The target was an HTH arsR-type domain-containing protein, a member of a family of helix-turn-helix transcriptional regulators. Its site was a long, mostly helical surface, with aromatic and aliphatic side chains bordered by charged ones.

Target sequence: MTSSPDLLFRALADPTRRALFERLCLDGEATVGALTAGAGISQPAVSKHLGILKQAGLVLDRHEGRQTHYSAQQRALAPLVDWTGRMTRFWEARFDDLEDLLKRMDQ

The starting design, a 92-residue minibinder: SKKEFKQIIETLDMMIDNLEETDKEVDPKDKEIVETIAELKEMVRDLKKFVKDAMRKNALDKLPEIRKIIKEIRAKVEYLLRLFRKVEARAQ

Here is the predicted structure of the unmutated complex.
């Protein structure tokens, strides 16, 4: 399932969840236990946040023995990047339309 | 002319529609983005009212004020787009 922009916005809106994702992007793959250290919340809460990130496609899990490792999947942001590009083009086109109309009215 | 005023209004309506759809995509807990969208909706709606009044009065002397308001809206949109790019840049 391809993530929609709204899923990505929602997945990254929570500051704790965003910090977990950023930590994975900067520091690399980590276990739930390692991510819980310094997170300021319980391990079940960290696991819940990681599950939400996984549902959005932003992280991948990997099982090794009894431990689950999570890693960031930066390419999953492509729908958000694409959406932002479409918004930019929409607005530039509308401002161009307004400028053209105003120029015609000045004549 | 009245035709060009109507086309400006139609373009402003497209902008409002885009802002309403954008509001559905963003997280309502992201207060900076939500507030920026709300401010933009107000600015565009106010401009629409101003343009409608200018159209009824055929007041071409209002075009400079319309241009000024459009520039203000454009600046706020550029800010909004920077907020969106900031969200995606956090993944770096």

The binder's first and third helices lay against target W91, F95 and L98, and the interface stretched to target M105 in one direction and F9 in the other. All structures and binding outcomes here were predicted by computation, and none was measured in an experiment. Each variant was made by swapping binder residues in the running best, initially the starting design.

## Variant 1: position 63

Swapping L to F at position 63, in the third helix, came out level in the prediction. Leucine had rested against target M105. Phenylalanine also reached target L102, as did binder I66, but the added nonpolar contact brought no clear benefit, and the swap was not kept.

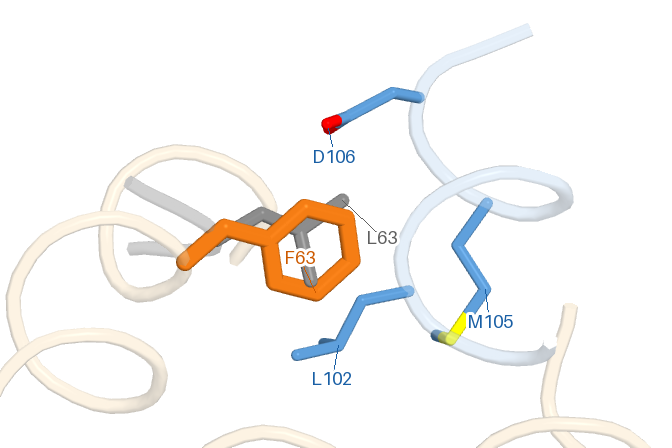
L to F at position 63, with the old side chain in gray, the new one in orange, and target L102, M105 and D106 in blue. Only one of the repeated predictions is pictured each time, with dashes for its possible hydrogen bonds; the discussion ignores those that don't recur across predictions.

## Variant 2: position 11

In the first helix, T to I at position 11 left the prediction about where it was. Threonine had touched target R94 and L98. Isoleucine added target D97, and binder M14 met target F90. The position seemed to accept either a polar or a nonpolar branched side chain, and threonine stayed.

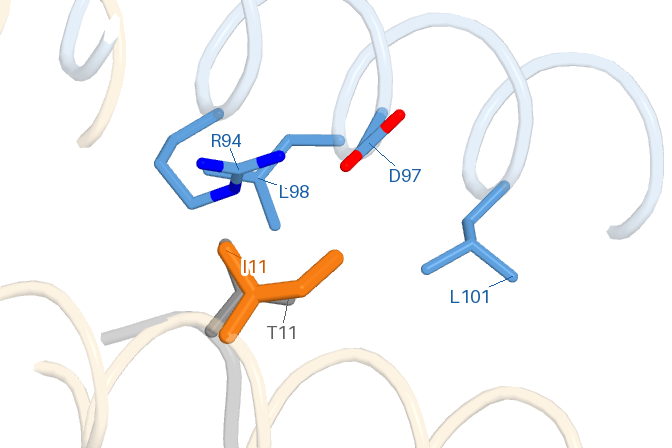
T to I at position 11, with target R94, D97, L98 and L101.

## Variant 3: positions 5, 15 and 74

This variant combined F to L at position 5, M to W at position 15 and R to F at position 74, and it came out far behind in the prediction. In the first helix, binder F5 had touched target M105, while M15 had nestled among target W91, R94, F95 and L98. Binder R74, in the third helix, had lain against target F95.

The variant could not be placed reliably on the target, so there were no new contacts to compare. A rigid tryptophan may have been too bulky for the space that flexible methionine filled, but no swap was tested alone. All three were dropped.

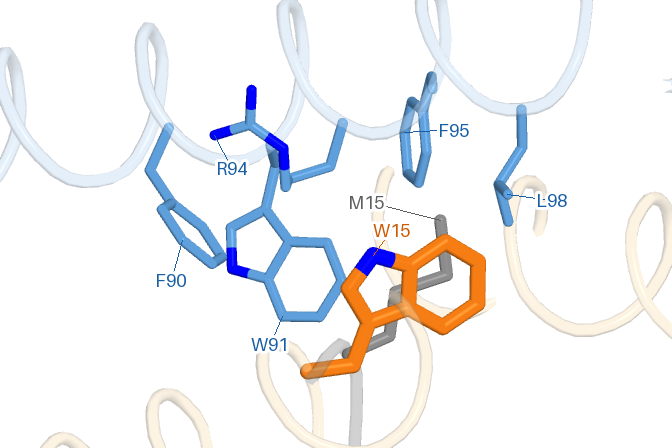
M to W at position 15, with target F90, W91, R94, F95 and L98.

## Variant 4: positions 18, 67 and 73

Together, N to Y at position 18, R to I at position 67 and I to M at position 73 came out even with the running best in the prediction. In the first helix, tyrosine stayed against target F90 and W91 and reached M87, but lost asparagine's hydrogen bond to W91. In the third, isoleucine gave up the salt bridges to target E99 and D106, while methionine preserved contact with target F95.

Among other shifts, binder R74 formed a salt bridge with target E99. Gains and losses may have offset each other, and the starting design remained the running best.

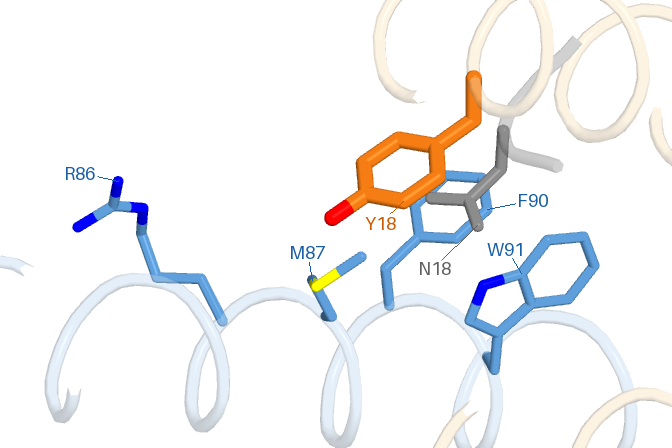
N to Y at position 18, with target R86, M87, F90 and W91.

## Variant 5: position 74

The prediction hardly moved with R to W at position 74. Arginine had touched target F95, and tryptophan spread across W91 and E92 as well. The swap was not kept, but this tolerance of a large ring suggested that phenylalanine here was not the main problem in variant 3.

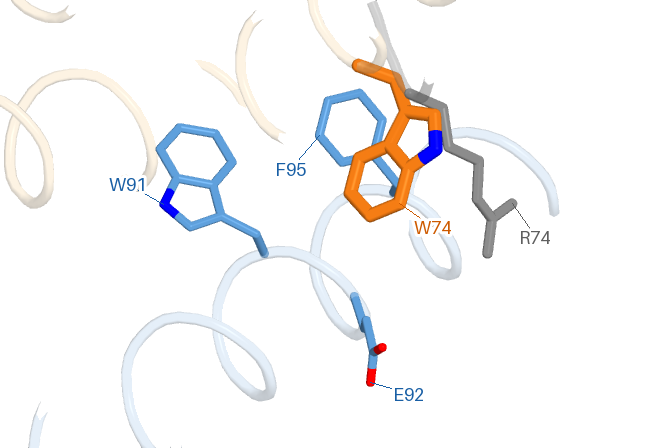
R to W at position 74, with target W91, E92 and F95.

## Variant 6: position 67

On its own, R to I at position 67 came out neither ahead nor behind in the prediction. Contact with target L102 survived, while the salt bridges to E99 and D106 disappeared. Those bridges may have added little, as often happens when water competes for charged groups. The running best kept arginine.

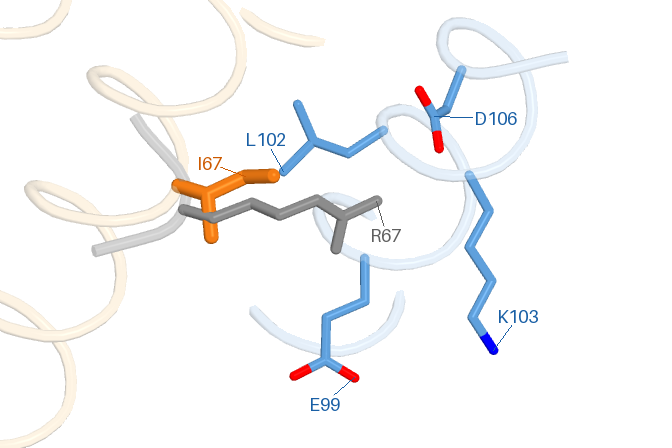
R to I at position 67, with target E99, L102, K103 and D106.

## Variant 7: positions 18, 25 and 60

Combining N to T at position 18, E to R at position 25 and L to N at position 60 produced a near tie in the prediction. Threonine lost the hydrogen bond to target W91 and gained contact with M87. At the end of the first helix, arginine replaced a like-charge pairing with target D6 by a salt bridge. Position 60, in the third helix, only grazed target M105 in either form. The better charge match did not lift the combination, which was set aside.

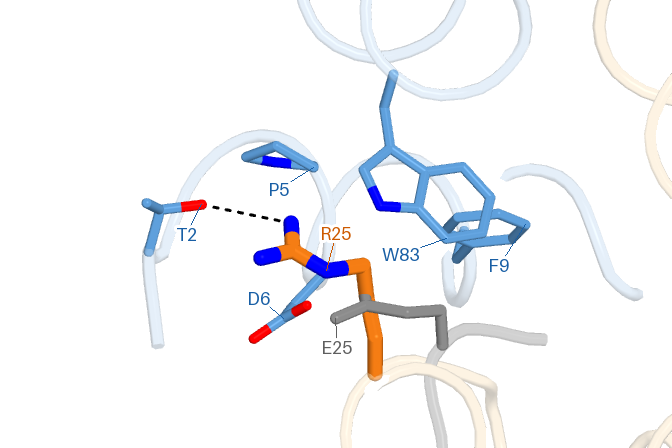
E to R at position 25, with target P5, D6, F9 and W83.

## Variant 8: position 73

With I to F at position 73, the design came out level in the prediction. Isoleucine had met target F95, and phenylalanine added W91. Other binder residues already covered both rings, perhaps leaving little to gain. Isoleucine was retained.

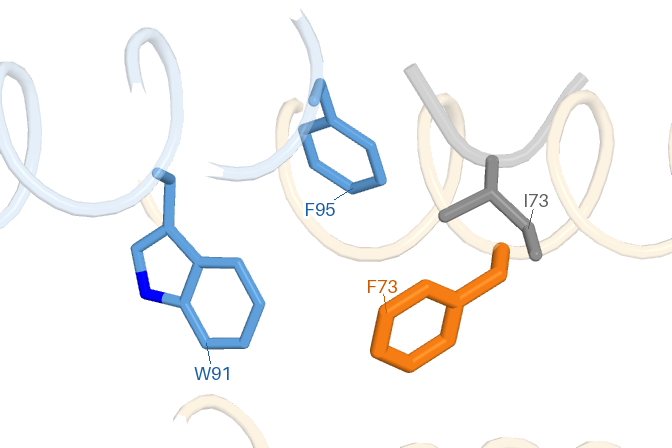
I to F at position 73, with target W91 and F95.

## Variant 9: position 30

Swapping D to F at position 30 came out ahead in the prediction. Aspartate, in the loop after the first helix, had made no lasting contact with the target. Phenylalanine settled against target F9, L12 and A13, and neighboring binder K29 also reached A13. The ring probably helped by covering a nonpolar patch poorly suited to a carboxylate. This variant became the running best.

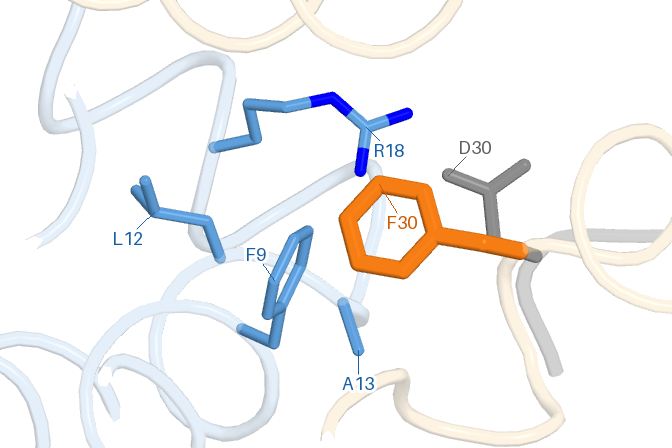
D to F at position 30, with target F9, L12, A13 and R18.

## Variant 10: position 87

Late in the third helix, V to R at position 87 came out behind in the prediction. In the running best, valine had only brushed target L80. Arginine brought its positive charge near target R18, and binder F30 lost contact with target L12. Repulsion and disturbed loop packing were both plausible causes, and the swap was discarded.

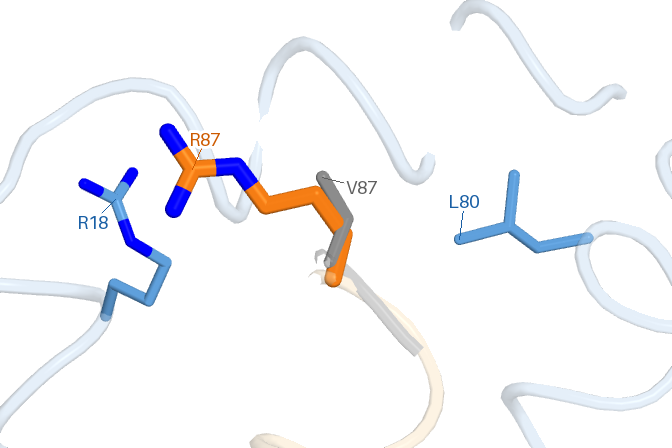
V to R at position 87, with target R18 and L80.

## Variant 11: position 1

Changing S to E at position 1 made no real difference to the prediction. At the binder's amino terminus, both residues merely skimmed target M105, so the new charge presumably had little to act on. Serine stayed.

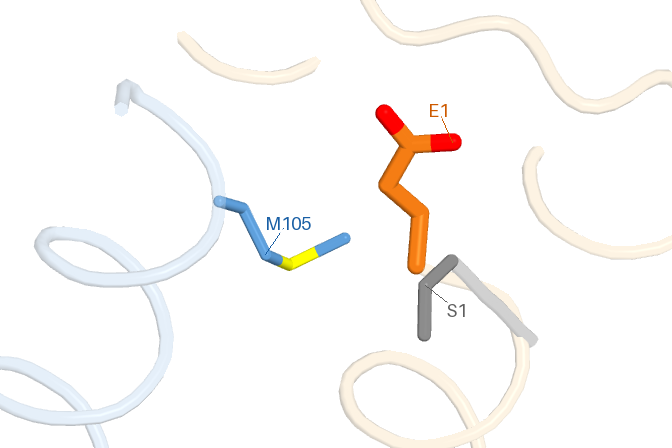
S to E at position 1, with target M105.

## Variant 12: position 90

The variant with R to P at position 90 came out ahead in the prediction. Arginine had formed a salt bridge with target E22 in the starting design, but scarcely reached it in the running best. Proline fitted against target F21, E22 and L77. Elsewhere, binder N18, F30 and V87 gained contact with target M87, R18 and L80, respectively.

Proline usually disrupts helices, but so near the end of the third helix that cost may have been small, and its compact ring apparently suited this partly nonpolar surface. It was carried forward with F30.

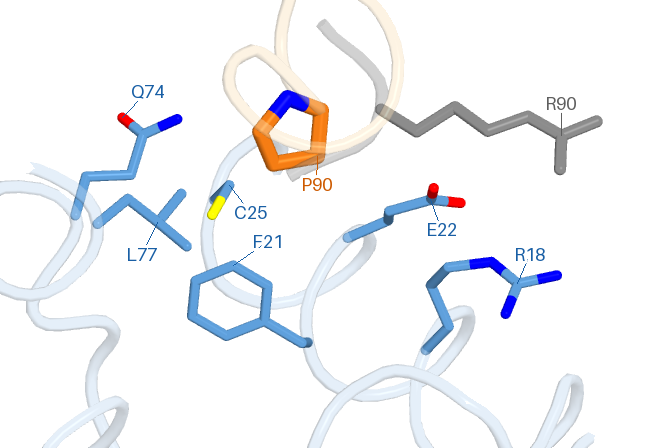
R to P at position 90, with target F21, E22, C25 and L77.

## Variant 13: position 25

Swapping E to A at position 25 came out about even in the prediction. Glutamate had touched target P5 and W83 and made hydrogen bonds to S4 and the backbone of D6, while sitting near D6's negative charge. Alanine made only glancing contacts. Relief from repulsion may have balanced the lost interactions, and the running best was unchanged.

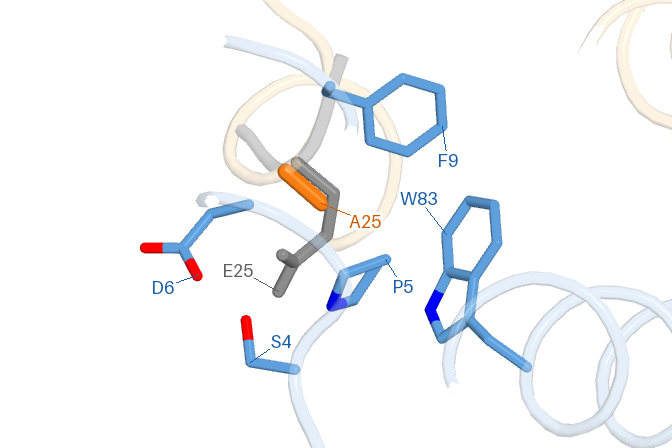
E to A at position 25, with target S4, P5, D6, F9 and W83.

## Variant 14: positions 25, 77 and 88

The prediction stayed level for E to Q at position 25, V to L at position 77 and E to L at position 88 together. Glutamine kept the hydrogen bond to the backbone of target D6 without the like charge. In the third helix, binder L77 met target W91 and F95, as valine had. Binder L88 retained glutamate's contacts with target L80, V81 and T84, but not its hydrogen bonds. Much the same surface was covered, which may explain the tie. None of the swaps was kept.

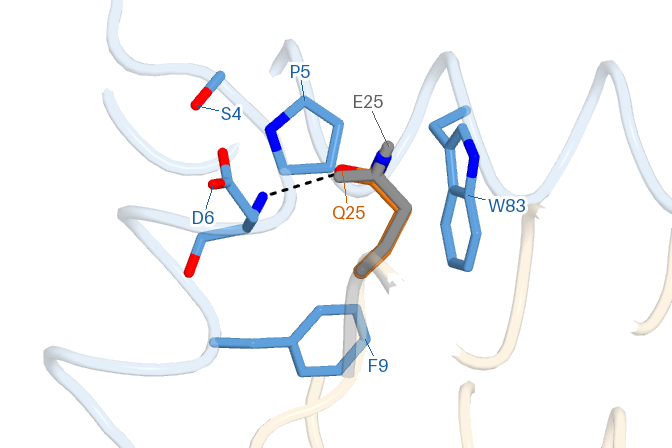
E to Q at position 25, with target S4, P5, D6, F9 and W83.

## Variant 15: positions 14, 41 and 70

A variant joining M to Q at position 14, K to L at position 41 and I to V at position 70 came out alongside the running best in the prediction. Glutamine, in the first helix, added a hydrogen bond to target R94, which methionine had simply touched. Position 41, in the second helix, had no steady target contact before or after. In the third, the smaller valine still reached target F95 and L98. These modest changes were not carried forward.

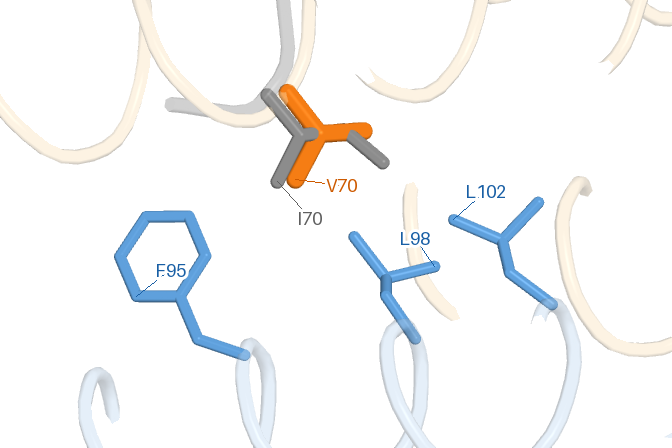
I to V at position 70, with target F95, L98 and L102.

## Variant 16: positions 4, 87 and 88

Together, E to W at position 4, V to I at position 87 and E to I at position 88 came out ahead in the prediction. Early in the first helix, tryptophan kept contact with target L101 and M105 and lay against R104, replacing a salt bridge. At position 87, contact moved from target L80 to F9. Binder I88 stayed against target L80, V81 and T84, without glutamate's hydrogen bonds.

Burying more nonpolar surface may have outweighed the lost polar interactions, although no single swap could be credited. All three were kept.

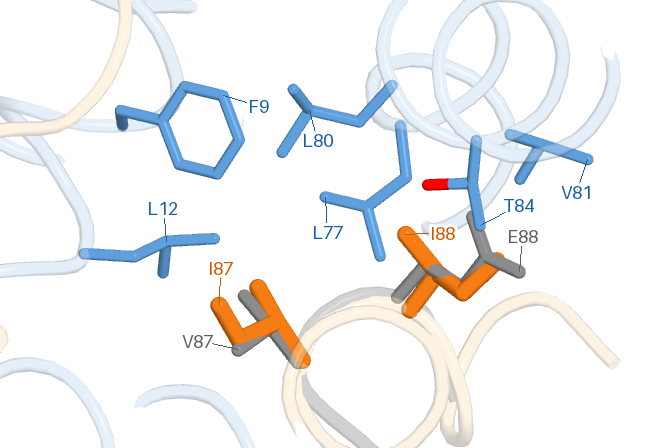
E to I at position 88 and V to I at position 87, with target F9, L80, V81 and T84.

## The resulting design

Variant 16 was the overall best and came out far ahead of the starting design in the prediction. It carried W4, F30, I87, I88 and P90.

Final sequence: SKKWFKQIIETLDMMIDNLEETDKEVDPKFKEIVETIAELKEMVRDLKKFVKDAMRKNALDKLPEIRKIIKEIRAKVEYLLRLFRKIIAPAQ

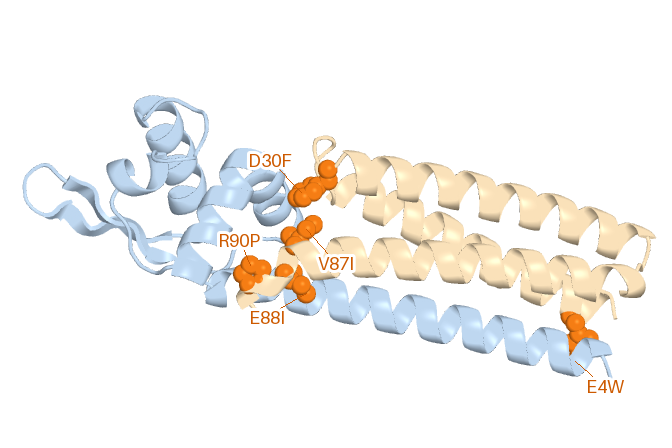
The whole final complex, with the target in pale blue, the binder in pale orange and the side chains that differ from the start as orange spheres.

## What the target favored

The modelled interface centered on binder M15, L19, I70, I73 and V77 around target W91, F95 and L98. Binder F5, I8 and L63 covered the stretch toward target M105, while binder L81 and F84 continued toward target W83 and F9. These positions held nonpolar side chains, and enlarging those at 63 or 73 gave no predicted advantage.

The predictions favored extending nonpolar contact at the edges: an aromatic ring at binder position 30, a compact proline at 90 and, as a group, tryptophan at 4 with isoleucines at 87 and 88. They were largely indifferent to the swaps tried alone at 11, 25, 67 and 74, even when salt bridges were lost. They argued against a positive charge at binder position 87, near target R18, and most strongly against combining a bulky tryptophan at the central position 15 with leucine at 5 and phenylalanine at 74.